Scientist: The target is a bacterial retroviral-like aspartic protease, with this sequence: MAVIIKRIRLRGSKGEVERDAIFDSGATYSCIRPELAEALGMVEPLPEPMEFATAEDGRRVTALGRVTLNFYIGEYRFSDEFMVIEGLSDGVIIGAATLQKWRLKLDFERDEVIVDPRVTKLWLLAVKEVLCSDSPKG

The starting nanobody, numbered sequentially along its chain, is: EVQLVESGGGLVQAGGSLRLSCVASGITLGRYFLAWYRQPPGNERDWVATISRSATAYADSVKGRFTVSRDNAKNTLYLQMNSLEPEDTATYYCWDSYNKIWGQGTLVTVSS

Here is the predicted structure of the unmutated complex.
Amino acid sequence: MAVIIKRIRLRGSKGEVERDAIFDSGATYSCIRPELAEALGMVEPLPEPMEFATAEDGRRVTALGRVTLNFYIGEYRFSDEFMVIEGLSDGVIIGAATLQKWRLKLDFERDEVIVDPRVTKLWLLAVKEVLCSDSPKG
Amino acid sequence: EVQLVESGGGLVQAGGSLRLSCVASGITLGRYFLAWYRQPPGNERDWVATISRSATAYADSVKGRFTVSRDNAKNTLYLQMNSLEPEDTATYYCWDSYNKIWGQGTLVTVSS
């Protein structure tokens, strides 16, 4: 399984850090080590544990918590939940669910993460009228 | 010797209460996540509760009846079990996620 390592800015409600992250389409969910998670955001227990299979035969890893963070590639902002994994040597992994959510593409030939700027624009199209009295359109 | 030792199990009537303790020796309890699991007779080990540094989570079957807590000064994890039901009968284990160690278990039997 090929991966791309890129320096990103991570930001949560409690702080931010710039560090290398692994973009790994072989990881189902994004993951983060607990000391980073606690420094960056509000870590909460998962409503039930989440078990991961690893490449090591028969070895399982269990996540008991999560944190929601922003991460930035250049000037583009992204966000997702990160599963908190104790003993995660790499610190931060951006997994397949996050890559798909934000349509991030991995270009292994150029060692790049490709951003589609269209997905970074946020829409609320289902709302025809806002509860703000100075908004004349619905 | 590095170990987690659960205590406080026993026989109790339905509707009763027990308080389980999990004391770490030879190590300090992990600072991020601790959990309780239980293994009913003849069944797999089921998750019961998790405590982080600031919050808790519970399995639906025990929510509102069980409370997990920790006392770092005593290096101890607790499980307060109220309104016990026969289906709560199991061996209860503590799990330290940081140190990757299970306790040896304490048996809880709830009679009807």

Colleague: All the structures and outcomes we discuss come from computation, so they are plausible forecasts that no experiment has checked.

Scientist: What does Y32->V do in the nanobody's CDR1?

Colleague: The tyrosine lies against the target's helix residues P34, E35 and E38, and its loop residue E86. With valine, predicted binding is weaker. The mutant has no reliable docked position, probably because valine is too short to span helix and loop.

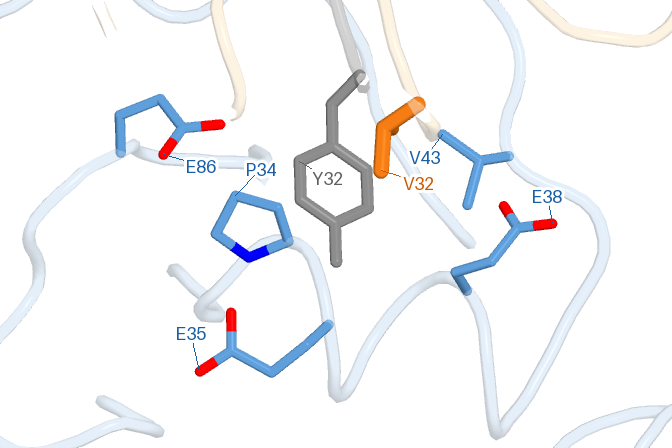
Y32->V near target P34, E35, E38, V43 and E86, with the old side chain gray, the new one orange and the target's residues blue. Dashes in these pictures mark polar contacts in a single prediction; the text counts only contacts that most of the models share.

Scientist: And A57->Y, in CDR2?

Colleague: Alanine rests on P45 in a target loop. The mutation weakens predicted binding and leaves the docking uncertain. There may be too little room for a ring here.

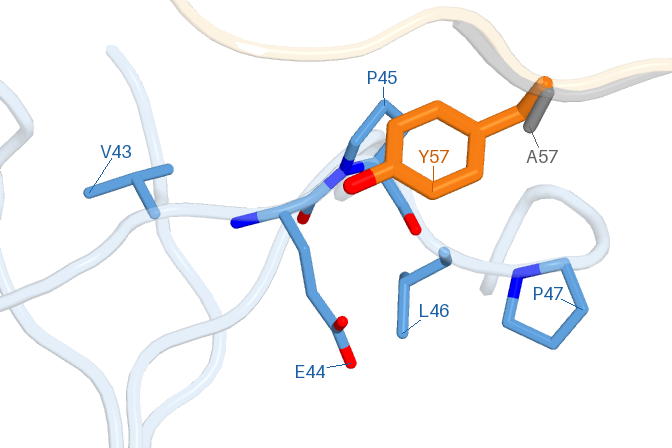
A57->Y laid onto the parent's pose, beside target residues V43 through P47.

Scientist: What about R53->K, also in CDR2?

Colleague: Arginine only grazes the target's E38. Predicted binding is essentially unchanged, so the parent sequence stays. Lysine sits more closely against E38, but either long, positive side chain seems to suit this acidic neighbor.

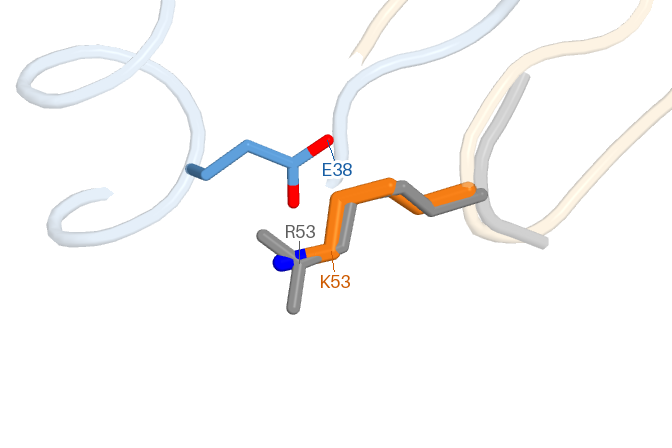
R53->K beside target E38.

Scientist: How does Y98->K fare in CDR3?

Colleague: Tyrosine leans on the target's E86 and hydrogen-bonds to it through the backbone. Predicted binding becomes much stronger, and this mutant is now the parent sequence. Lysine hardly contacts E86, while the binder's R53 settles against target E38. Those contacts don't explain so large a gain, though removing the ring may let the nanobody seat better.

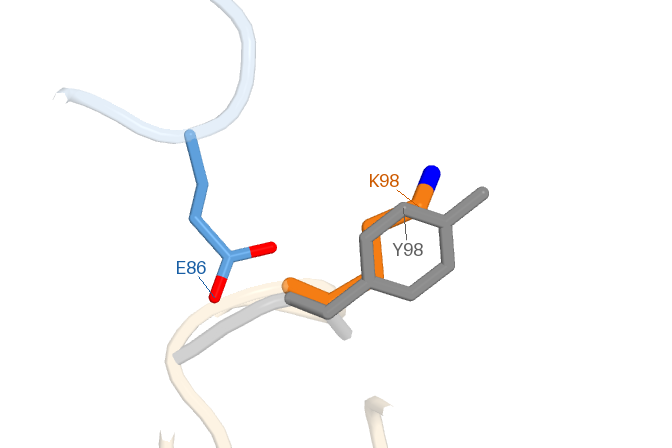
Y98->K beside target E86.

Scientist: Suppose we combine S52->P + Y58->M in CDR2.

Colleague: Serine brushes the target's V43 and P45, and tyrosine brushes its P47. The pair is predicted to bind much more weakly, with no dependable pose. Proline could distort the loop's backbone, but this mutant alone can't separate the two mutations.

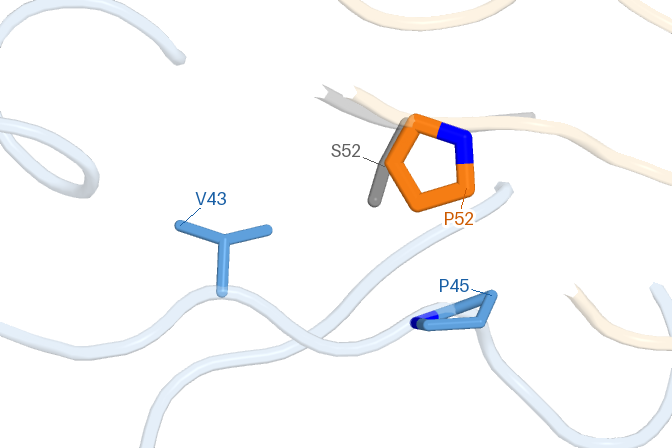
S52->P near target V43 and P45.

Scientist: What happens with T56->A in that loop?

Colleague: Threonine makes only glancing contact with target P45. Predicted binding is stronger, so A56 joins K98 in the parent sequence. Alanine touches P45 just as lightly, leaving no obvious explanation at the interface. Perhaps the loop accommodates an unbranched residue more easily.

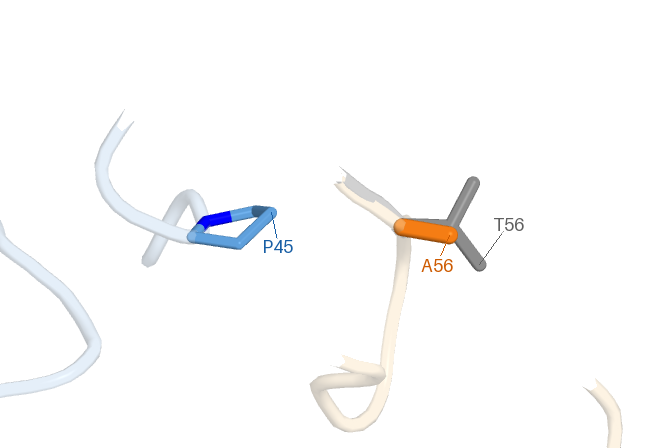
T56->A beside target P45.

Scientist: And K100->P, in CDR3?

Colleague: Lysine is just within reach of target E86. Here predicted binding weakens. Proline has no lasting target contact, and the binder's F33 loses E86, although its W95 picks up target T62 and L64. Losing the charge or stiffening the backbone may shift the fit around E86.

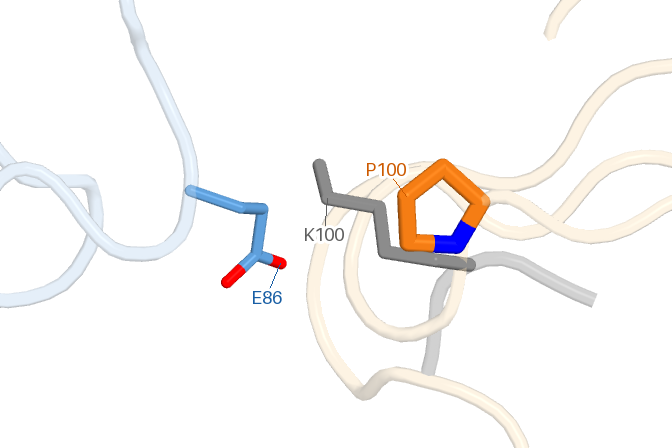
K100->P near target E86.

Scientist: What does Y58->M do by itself?

Colleague: The tyrosine still skims target P47. Predicted binding holds about level, and the parent sequence keeps Y58. Methionine skims P47 too. That points to S52->P as the likelier culprit in the earlier pair, although the parent differs a little now.

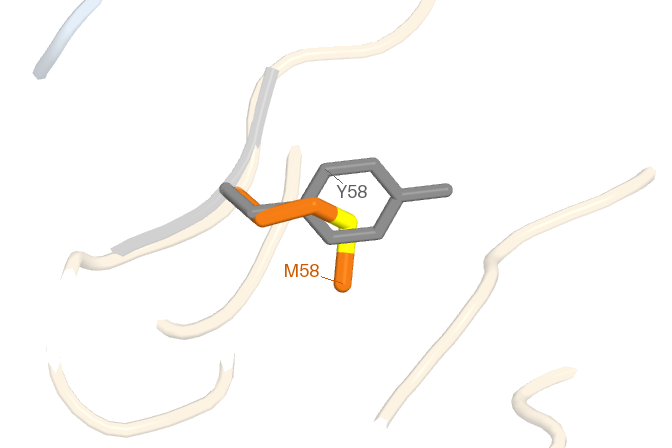
Y58->M, with no target residue close enough to be drawn.

Scientist: How about Y32->N + K98->V?

Colleague: Tyrosine covers the target's P34, E35, E38 and E86, while lysine scarcely meets E86. Predicted binding is far weaker, and no convincing complex emerges. Losing the ring at 32 would fit the earlier valine result, but the mutation at 98 may contribute.

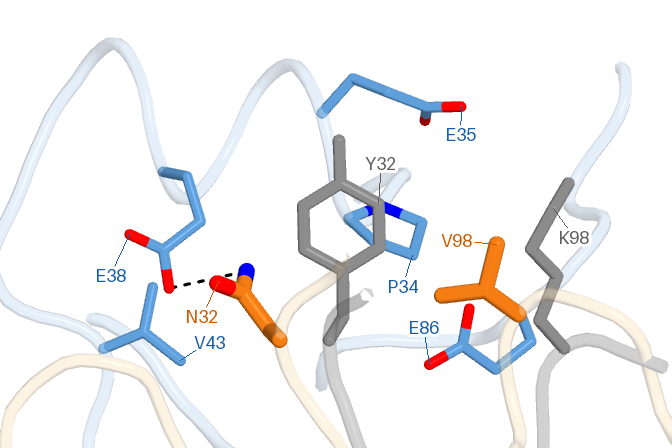
Y32->N + K98->V near target P34, E35, E38, V43 and E86.

Scientist: And R53->K + K98->Y?

Colleague: Arginine now rests on target E38, and lysine is at the fringe of E86. Together these give weaker predicted binding. K53 keeps the E38 contact, while Y98 only grazes E86. Since R53->K was neutral earlier and removing Y98 helped, the returning tyrosine is the likelier cause.

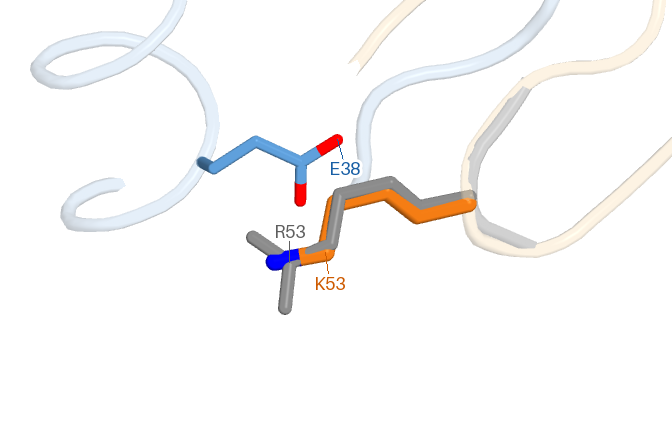
R53->K, from the double mutant, beside target E38.

Scientist: What comes of F33->K in CDR1?

Colleague: Phenylalanine sits on the target's V43, L64, G65 and V84, and also reaches E86. The mutant's predicted binding is much weaker, and its placement is unresolved. This patch is mostly nonpolar, so burying a charge in place of the ring is probably costly.

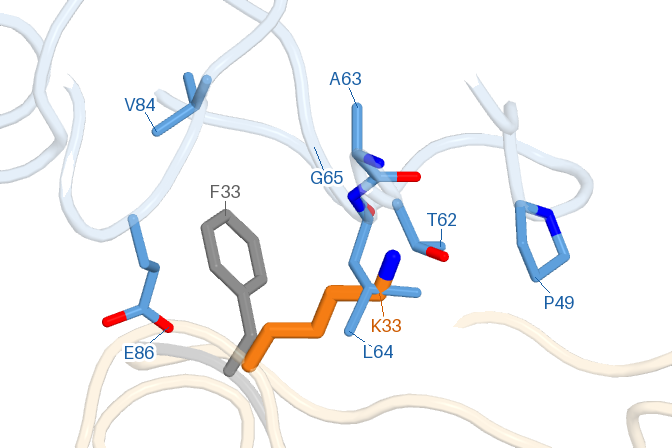
F33->K laid onto the parent's pose, among target P49, T62, A63, L64, G65, V84 and E86.

Scientist: What about S97->N + K98->G in CDR3?

Colleague: Serine lies against target E86 and hydrogen-bonds to it, whereas lysine hardly touches it. Predicted binding strengthens, and both mutations enter the parent sequence. N97 keeps a hydrogen bond to E86, adds one to the target's T62 backbone and contacts its L64. G98 bonds to E86 through its backbone, while the binder's Y32 loses target E35. Asparagine's reach and glycine's flexibility may work together, so neither gets sole credit. A positive charge at 98 appears dispensable.

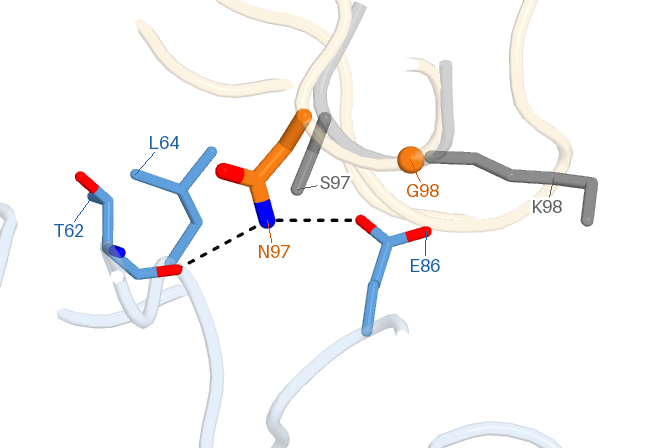
S97->N + K98->G beside target T62, L64 and E86.

Scientist: How does R53->Y compare?

Colleague: Arginine lies against target E38. Tyrosine makes predicted binding weaker. It touches both E38 and V43, and the binder's R31 gains a salt bridge to E38, so lost contacts aren't the explanation. With lysine tolerated earlier, position 53 may prefer a flexible, positive side chain.

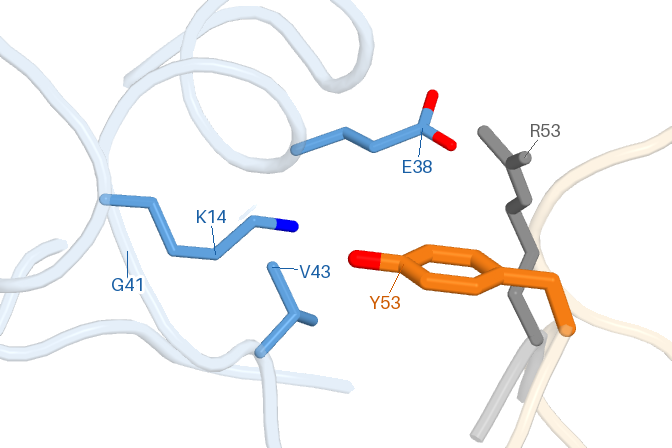
R53->Y near target K14, E38, G41 and V43.

Scientist: And T50->I, in CDR2?

Colleague: In this parent, threonine contacts target L64. Weaker binding is predicted for the mutant. Isoleucine keeps L64 and adds the target's P45, E48 and P49, but more contact need not mean a better fit. Its bulk may crowd that loop, or the hydroxyl may be missed.

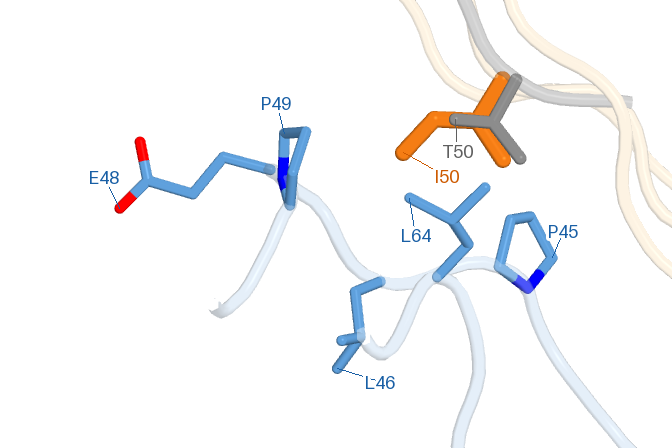
T50->I among target P45, L46, E48, P49 and L64.

Scientist: What does F33->W do?

Colleague: Phenylalanine still covers the target's V43, L64, G65, V84 and E86. Predicted binding turns much weaker, with no trustworthy pose. Tryptophan is aromatic but probably too large. Taken with the lysine result, this suggests the patch selects for both size and nonpolar character.

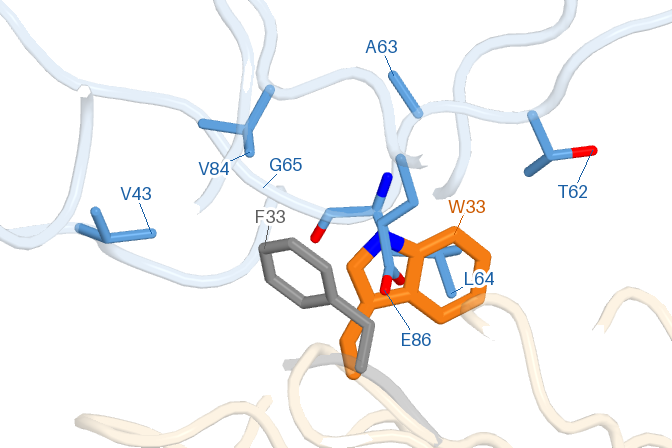
F33->W laid onto the parent's pose, among target V43, T62, A63, L64, G65, V84 and E86.

Scientist: And R53->L + A57->W?

Colleague: Arginine rests on target E38 and alanine on target P45. The combination yields far weaker predicted binding and no settled docking. It removes a positive charge and adds bulk at 57, both echoing earlier losses, but their shares can't be separated.

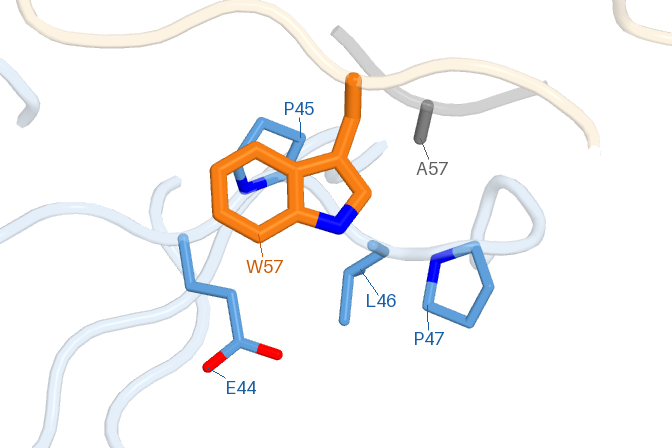
A57->W, from the double mutant, beside target E44, P45, L46 and P47.

Scientist: Which design is best overall?

Colleague: The one carrying T56->A + S97->N + Y98->G. Its predicted binding is much stronger than the starting nanobody's, and its interface is modelled with confidence. Its sequence is: EVQLVESGGGLVQAGGSLRLSCVASGITLGRYFLAWYRQPPGNERDWVATISRSAAAYADSVKGRFTVSRDNAKNTLYLQMNSLEPEDTATYYCWDNGNKIWGQGTLVTVSS

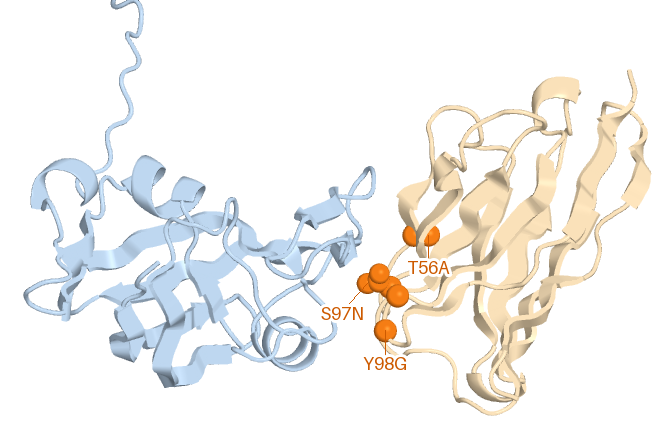
The final complex, with the target pale blue, the binder pale orange and the side chains that differ from the start as orange spheres.

Scientist: So what does this target want from a binder?

Colleague: The predictions favor two aromatic anchors in CDR1: Y32 across the target's P34, E38 and E86, and F33 on its nonpolar patch of V43, L64, G65 and V84. Framework W47 covers target P47 through P49, though no mutant probes it.

In CDR2, they favor a long, positive residue at 53 beside target E38, threonine at 50 against L64, and alanines at 55 to 57 near P45. The binder's S54 also hydrogen-bonds to the target's V43 backbone. In CDR3, they favor hydrogen bonds to target E86 from N97, G98 and K100, with N97 also reaching the T62 backbone.

They argue against shrinking 32, charging or enlarging 33, adding bulk at 50 or 57, and placing tyrosine at 53 or 98. Proline is best avoided at 100, and probably at 52.